# Designing a minibinder for a DUF4325 domain-containing protein

The target is a DUF4325 domain-containing protein from Methanosarcinaceae.

Target sequence: MIDTVKIRVADSVGSGFCVASGDGQRIHEAIVGAFHINKKVKLSFSEVTDLTAAFLNAAIGQLYGKFSENFIREYLSVEDLSKEDLILFKKVVDRAKGYFKNPEPYRLAVQDVIGENDE

Starting binder: MRRRRYRDLGPEEREAVDAYATAFAFIRYAMKNGGDAEAALAEIAPALEKLSDEVLRIIFEVLDGDSRLVSFLLEFPRLRDVFEEVAEERARRR

This is the structural model for those sequences.
């Protein structure tokens, strides 16, 4: 039987301001800890008022360097994201997946994400 | 006066913060694998210096806890000035 632990992100951070990589790192460590004892994780973004790619890369993006995509899909779920934050979450995840499949050209990937707005 | 937050930024400013945050994440991942983080940061620092003070302040707030990346950015005078302002604000909130 696989238990699920619920993590309310705002409670773990201590506020709805989920912006800093350091706060994301704490969430990351909680997720990894649960995975190591074979528990699934449900992240709730209830009462999160600010959410950044920095926080999400630290909390979630790093997982794709430690666990397979299939494992993460089975063991991690998210809820209570607004439409805007869900778009950001998916973008962060997609970019992390891409990085870890081919990490060597990270400088080109950096330039691409910064310079893509020639428009 | 209420300080602008990430969600108060216009679409272009939010995209810039998200792009730089992702770039910093890639650099951090590469540092763990022996990548040349200093070279990558030097390449993006001129672009960072073109950002508004408000966006730069938010970038340094999102880099909180990433002292190695921050130390490389502080070699650029404008980035250092903005960082010192953010650090002073954090000290007052303690």
């Amino acid at each position: 039987m696989i238990d699920t632990v619920k993590i309310r992100v705002a409670d773990s951070v201590g506020s709805g301001f989920c912006v800093a990589s350091g706060d994301g790192q704490r969430i990351h460590e909680a997720i990894v800890g649960a995975f190591h004892i074979n528990k699934k994780v449900k992240l709730s973004f209830s009462e999160v008022t600010d959410l950044t790619a920095a926080f999400l890369n630290a909390a979630i993006g790093q997982l794709y360097g430690k666990f397979s995509e299939n494992f993460i899909r089975e063991y991690l779920s998210v809820e209570d994201l607004s439409k805007e934050d869900l778009i950001l979450f998916k973008k962060v995840v997609d970019r992390a997946k891409g990085y870890f499949k081919n990490p060597e050209p990270y400088r080109l990937a950096v330039q691409d994400v910064i310079g893509e707005n020639d428009e | 006066m209420r300080r602008r937050r990430y969600r108060d930024l216009g679409p272009e400013e939010r995209e810039a913060v998200d792009a730089y945050a992702t770039a910093f994440a890639f650099i951090r991942y590469a540092m763990k694998n022996g990548g040349d983080a200093e070279a990558a940061l030097a390449e993006i620092a001129p672009a960072l210096e073109k950002l508004s003070d408000e966006v730069l302040r938010i970038i340094f707030e999102v880099l909180d806890g990433d002292s190695r990346l921050v130390s490389f950015l502080l070699e650029f005078p404008r980035l250092r000035d903005v960082f010192e302002e953010v650090a002073e604000e954090r000290a007052r909130r303690r």

Every structure and outcome here comes from computational prediction, and none from measurement.

## The N-terminal loop and neighboring helices

Round 1 puts lysine in place of the binder's Tyr6 and Arg28, tyrosine in place of Arg14, and histidine in place of Tyr29. Both arginines only graze the target. Tyr6 rests on target Thr52, while Tyr29 hydrogen-bonds to the backbone of target Asn57 and Gln62 and lies against Tyr99 and Phe100. Is binding predicted to weaken?

Result: Yes. Lys6 makes only glancing contact, and His29 keeps target Tyr99 and Phe100 but loses Asn57 and Gln62. Either change could contribute. The start remains the working design until a variant beats it.

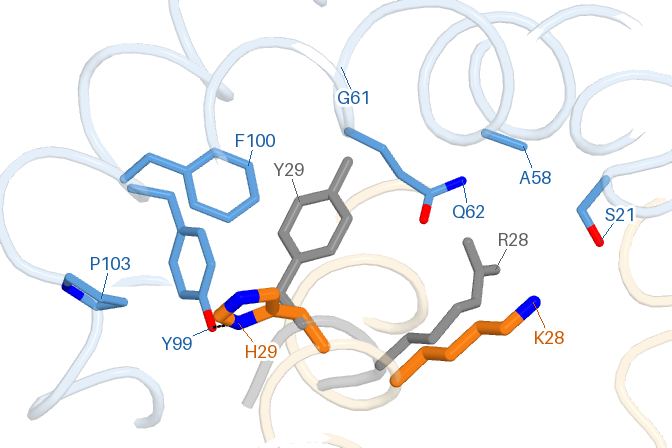
Histidine in place of Tyr29 and lysine in place of Arg28 near target Gln62, Tyr99 and Ser21, with old side chains gray, new ones orange and target residues blue. Each close-up shows one of several predicted models, with close polar atoms joined by dashes; the text goes by what most predictions agree on, which may be fewer bonds.

Round 2 puts tryptophan in place of Asp18, which sits against target Ala53. Does the modelled variant bind less well?

Result: Yes, far less well, with no reliable binding arrangement. The large ring may not fit here.

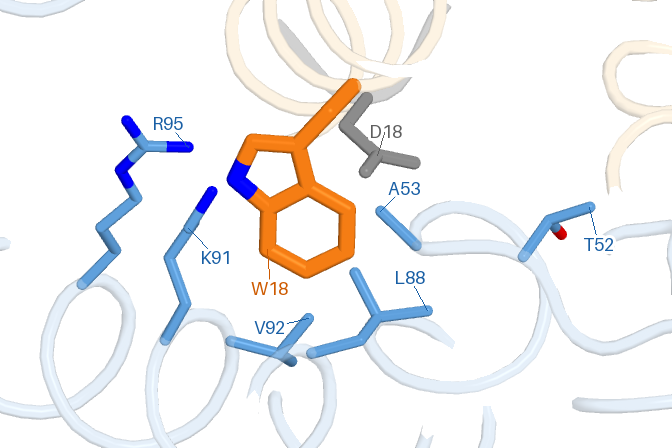
Tryptophan in place of Asp18, overlaid on the earlier pose near target Ala53, Leu88 and Arg95.

Round 3 puts valine in place of Arg7, Ala21 and Ala39, and lysine in place of Glu43. Arg7 hydrogen-bonds to target Thr49's backbone, and Ala21 touches target Ala53 and Ala54. Ala39 brushes target Arg107, with which Glu43 forms a salt bridge. Is predicted recognition compromised?

Result: Yes. Val21 keeps its contacts, but the hydrogen bond and salt bridge disappear. Reversing the charge near target Arg107 is one plausible cause.

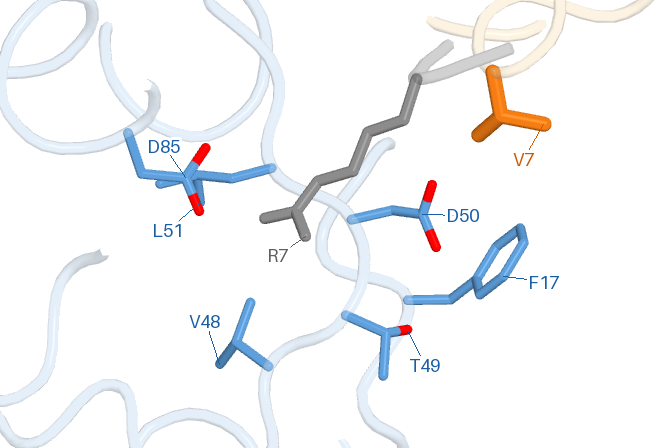
Valine in place of Arg7 beside target Thr49 and Asp50.

Round 4 tests lysine in place of Arg28, which skims target Ser21 and Ala58. Would this variant be expected to bind less well?

Result: Yes, far less well, and its placement is uncertain. The contacts do not explain this, especially since round 1's variant docks with the same substitution.

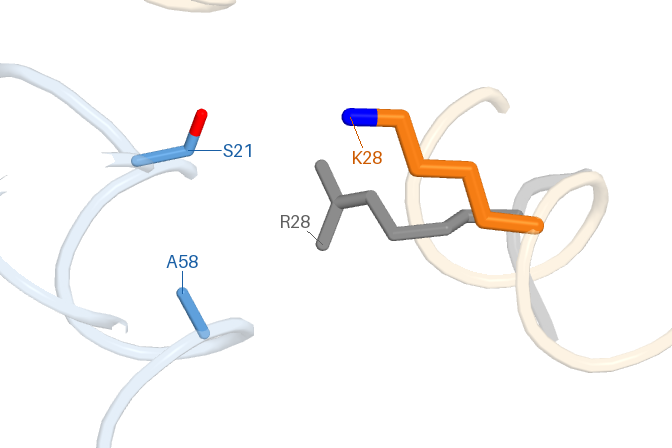
Lysine in place of Arg28 near target Ser21 and Ala58.

Round 5 puts lysine in place of Ala21, the first-helix residue facing target Ala53 and Ala54. Is predicted binding better, worse or the same?

Result: Much worse, with no convincing complex. A spot that accommodates alanine or valine probably suits a long, charged chain poorly.

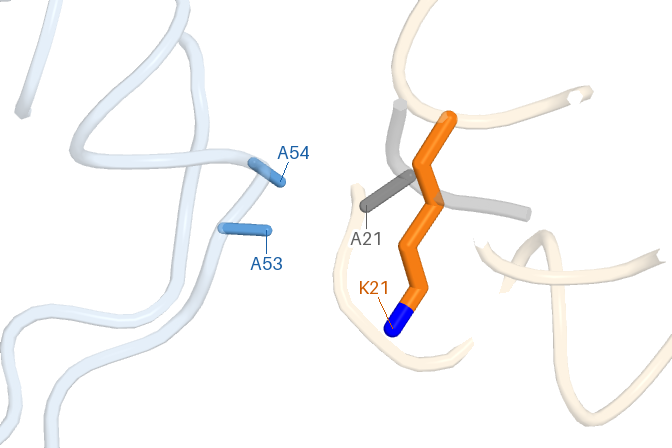
Lysine in place of Ala21 facing target Ala53 and Ala54.

Round 6 puts lysine in place of Arg7, which meets target Thr49 and Asp50. Does that weaken modelled binding?

Result: No, it looks unaffected. Lysine retains the hydrogen bond to target Thr49's backbone and a positive charge near Asp50, which may suffice. Arg7 stays.

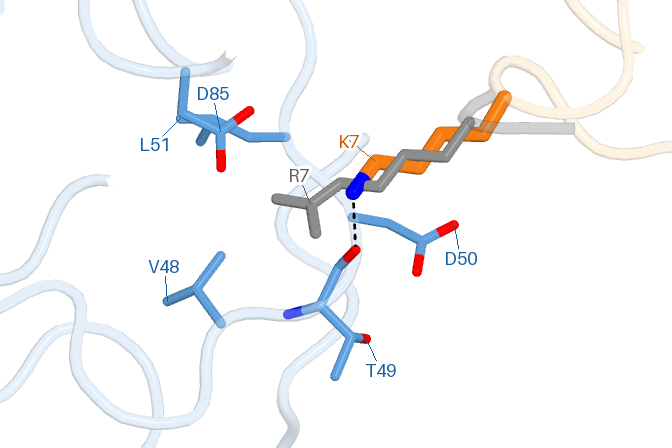
Lysine in place of Arg7 beside target Thr49 and Asp50.

## The helical face and its flanking loops

Round 7 puts arginine in place of Ile27, which leans on target Tyr106. Does the variant bind less well in the prediction?

Result: Yes, far less well, without a dependable fit. This aromatic neighborhood probably prefers a nonpolar partner.

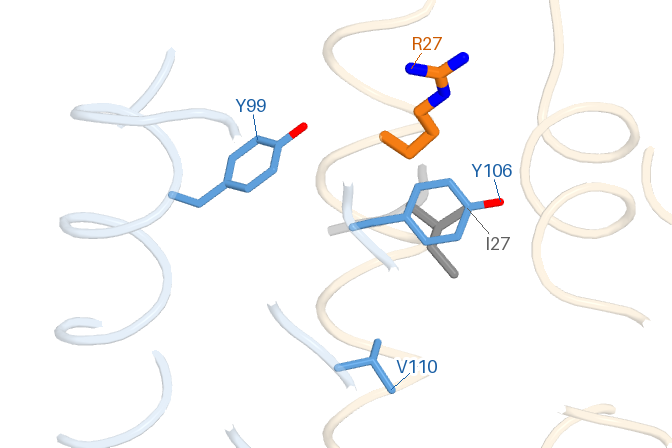
Arginine in place of Ile27 near target Tyr99, Tyr106 and Val110.

Round 8 puts histidine in place of Tyr6, lysine in place of Arg14, leucine in place of Ala37, and proline in place of Val62. Tyr6 touches target Thr52, while Arg14 and Ala37 are peripheral. Val62 nestles against target Val19, Thr52 and Ala54 and pairs backbones with Ser21. Is modelled recognition compromised?

Result: Yes, severely, leaving the pose in doubt. Proline lacks a backbone NH and can distort helices, making it a suspect, though it is not tested alone.

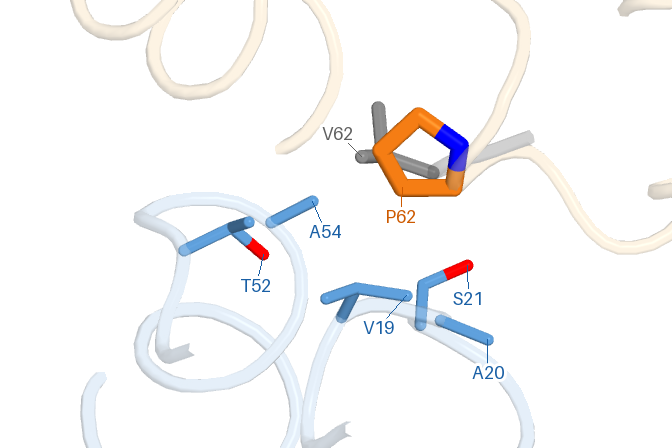
Proline in place of Val62 near target Val19, Ser21 and Ala54.

Round 9 puts tryptophan in place of Glu43, the second helix's salt-bridge partner for target Arg107. Would predicted binding suffer?

Result: Yes, greatly, and no clear docking emerges. Losing the charge, adding bulk, or both could be responsible.

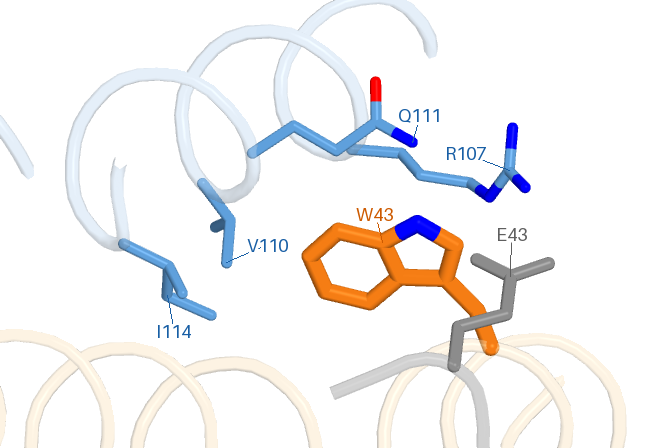
Tryptophan in place of Glu43 near target Arg107, Val110 and Ile114.

Round 10 puts glutamate in place of Arg14, glycine in place of Ala23, and valine in place of Phe26 and Ala39. Only Phe26 has substantial contacts, with target Arg95, Tyr99, Ala109 and Val110. Is computed binding better, worse or the same?

Result: Much worse, with no trustworthy pose. Valine may underfill the space and glycine may loosen the helix, but their effects cannot be separated.

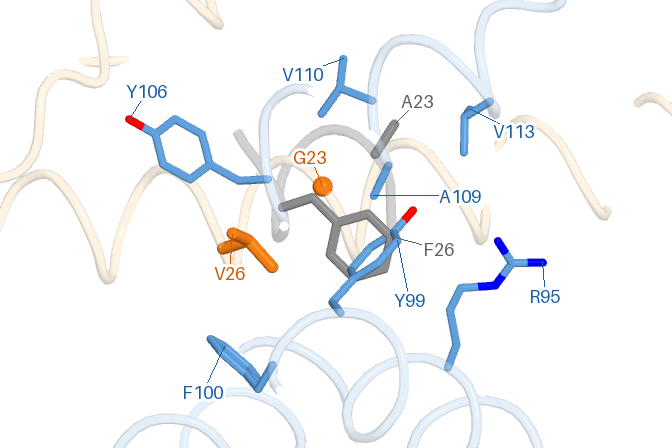
Valine in place of Phe26 and glycine in place of Ala23 near target Tyr99, Val110 and Val113.

Round 11 puts leucine in place of Arg28, at the fringe of target Ser21 and Ala58. Is binding expected to weaken?

Result: Yes, sharply, and the docking is unreliable. As with lysine here, arginine's sparse contacts offer no explanation.

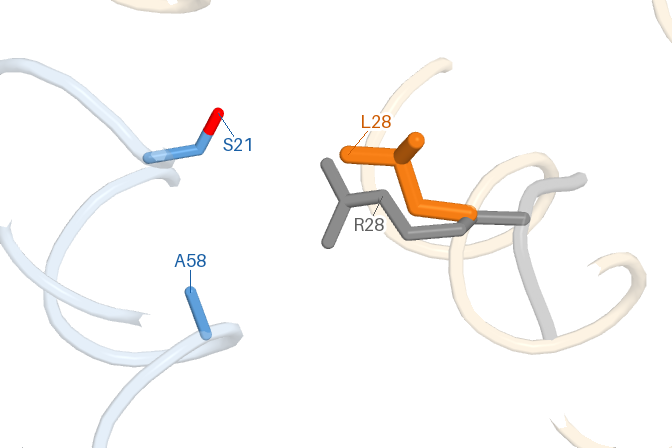
Leucine in place of Arg28 near target Ser21 and Ala58.

Round 12 puts methionine in place of Arg5, lysine in place of Ala21, aspartate in place of Glu43, and isoleucine in place of Asp64. The originals meet target Phe17, Ala53, Arg107 and Gly22, respectively. Does the modelled variant bind less well?

Result: Yes, far less well, with no credible placement. Lys21 does comparable damage alone, so the others are hard to judge.

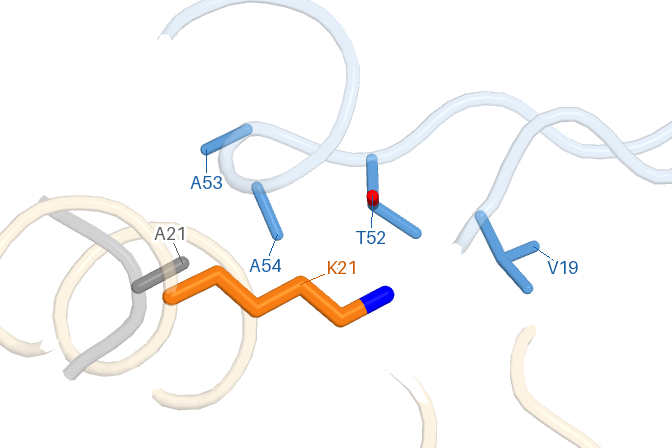
Lysine in place of Ala21, overlaid on the earlier pose near target Ala53 and Ala54.

Round 13 puts serine in place of Glu15, valine in place of Asp18, isoleucine in place of Ala23, and glutamine in place of Ala37. Asp18 touches target Ala53, while the rest scarcely reach the target. Is predicted recognition compromised?

Result: Yes, badly, and the arrangement is uncertain. The branched side chains might crowd the interface or strain the first helix, but neither is isolated.

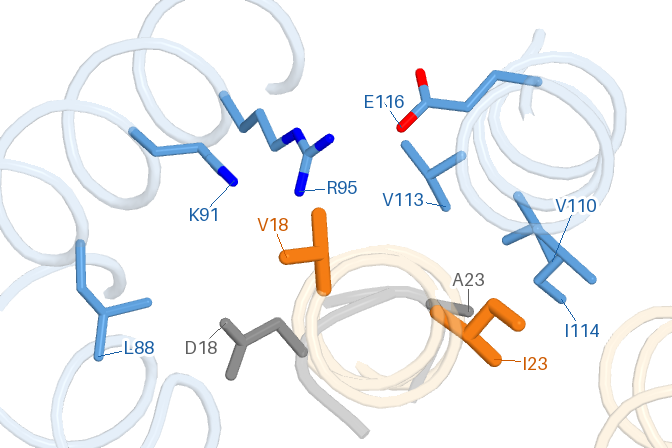
Valine in place of Asp18 and isoleucine in place of Ala23, overlaid on the earlier pose near target Leu88, Arg95 and Val113.

## Around the target's aromatic patch and C-terminal stretch

Round 14 puts tryptophan in place of Tyr29, which hydrogen-bonds to target Asn57 and Gln62 and lies against Tyr99 and Phe100. Would the variant be expected to bind less well?

Result: No, it would bind better, and it becomes the working design. Trp29 gives up those hydrogen bonds but covers target Asn57, Gly61, Gln62, Ala96, Tyr99 and Phe100. Filling this site seems to matter more, consistent with round 1's smaller histidine. The gain comes despite losing the binder's Glu43 salt bridge.

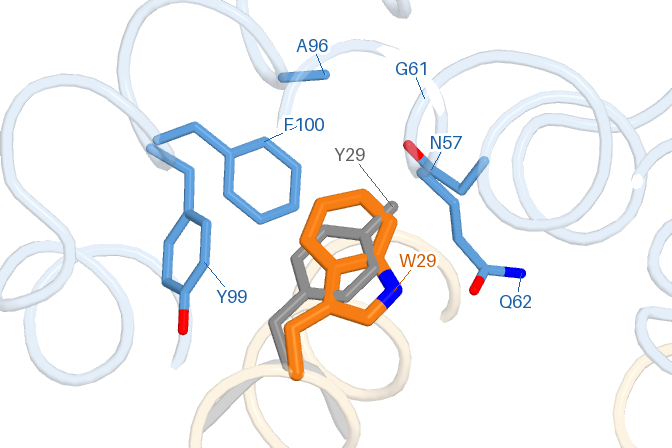
Tryptophan in place of Tyr29 among target Asn57, Gly61, Gln62, Ala96, Tyr99 and Phe100.

Round 15 puts arginine in place of Ala47, which touches target Ile114 from the second helix. Is predicted binding better, worse or the same?

Result: Better, so Arg47 joins the working design. It keeps target Ile114 and reaches Glu116, probably pairing its nonpolar stem with the former and its positive tip with the latter.

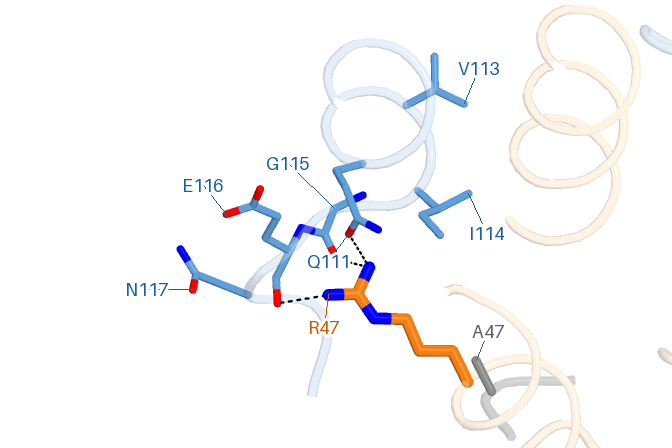
Arginine in place of Ala47 near target Ile114, Gly115 and Glu116.

## The binder's loops and first helix

Round 16 puts asparagine in place of Asp66, a loop residue just brushing target Ser21. Does modelled binding weaken?

Result: No, it looks unaffected. Asn66 hydrogen-bonds to target Ser21, but lost packing by the binder's Ala21 and Val62 may offset that. Asp66 stays.

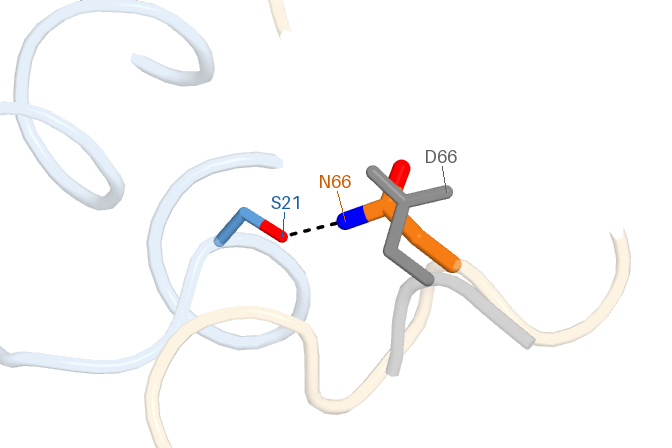
Asparagine in place of Asp66 beside target Ser21.

Round 17 puts glutamine in place of Met1, asparagine in place of Asp18, glutamate in place of Ala19, and isoleucine in place of Phe26. Met1 has no stable contact, Asp18 hydrogen-bonds to target Ala53's backbone, and Ala19 touches target Ile114. Phe26 lies against target Arg95, Tyr99, Ala109 and Val110. Is the variant predicted to bind less well?

Result: No, it binds better in the model, and all four substitutions carry forward. Asn18 keeps the hydrogen bond and adds target Leu88, Glu19 adds target Val113, and Ile26 settles among target Tyr99, Tyr106 and Val110. The fit may be closer, but no single substitution can take the credit.

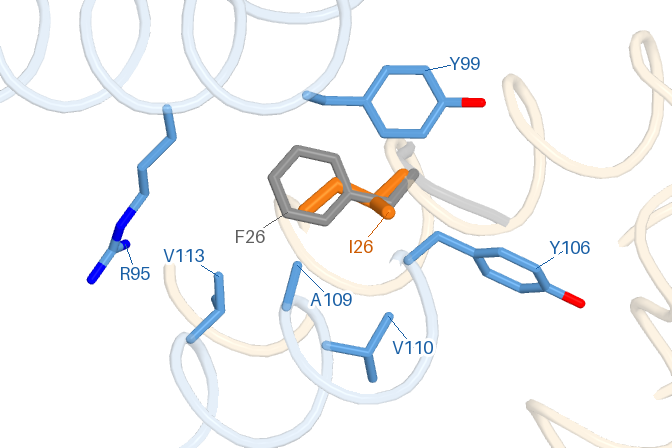
Isoleucine in place of Phe26 near target Tyr99, Tyr106 and Val110.

Round 18 puts glycine in place of Arg5, which rests on target Phe17 and now forms a salt bridge with Asp50. Is predicted recognition compromised?

Result: No, it is essentially unaffected. Both contacts vanish, as does the salt bridge from the binder's Arg7 to target Asp50, suggesting they contribute little. Arg5 stays.

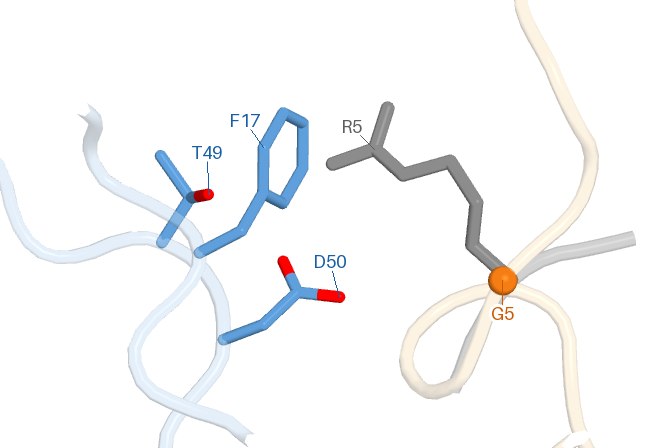
Glycine in place of Arg5 near target Phe17 and Asp50.

Round 19 puts lysine in place of Pro11, which has no lasting target contact. Would modelled binding suffer?

Result: No, it would be about the same, probably because lysine also stays clear of the target. Pro11 stays.

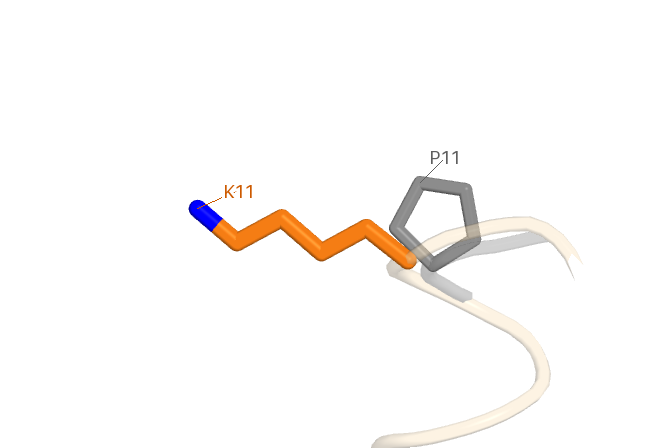
Lysine in place of Pro11, with no target residue close enough to draw.

## What this target wants from a binder

The best design comes from round 17, carrying Gln1, Asn18, Glu19, Ile26, Trp29 and Arg47. It is predicted to bind far better than the start, with a confidently modelled interface.

Final binder: QRRRRYRDLGPEEREAVNEYATAFAIIRWAMKNGGDAEAALAEIAPRLEKLSDEVLRIIFEVLDGDSRLVSFLLEFPRLRDVFEEVAEERARRR

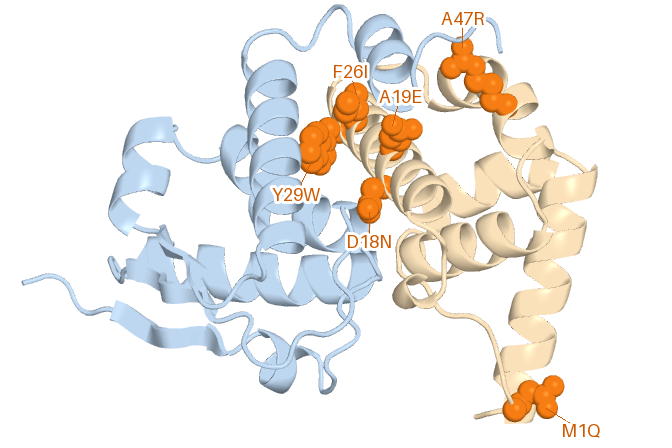
The final complex, with the target pale blue, the binder pale orange and side chains that differ from the start as orange spheres.

The predictions favor a large aromatic at binder position 29, against target Tyr99 and Phe100, and nonpolar side chains at 26 and 27, near target Tyr106 and Val110. Position 21 suits a small nonpolar residue, and 18 a compact polar one that can hydrogen-bond to target Ala53's backbone.

Around this core, they favor arginine at 47, which forms a salt bridge with target Glu116 in the final model, and glutamate at 43, whose bridge to target Arg107 is present again. The binder's Val62 and Asp64 pair backbones with target Ser21 and Gly22, though neither is tested alone. Positions 5 and 11 look tolerant, and 7 accepts lysine.

The predictions argue against positive charge at 21 or 27, tryptophan at 18 or 43, and replacing Arg28, even though its contacts do not reveal why.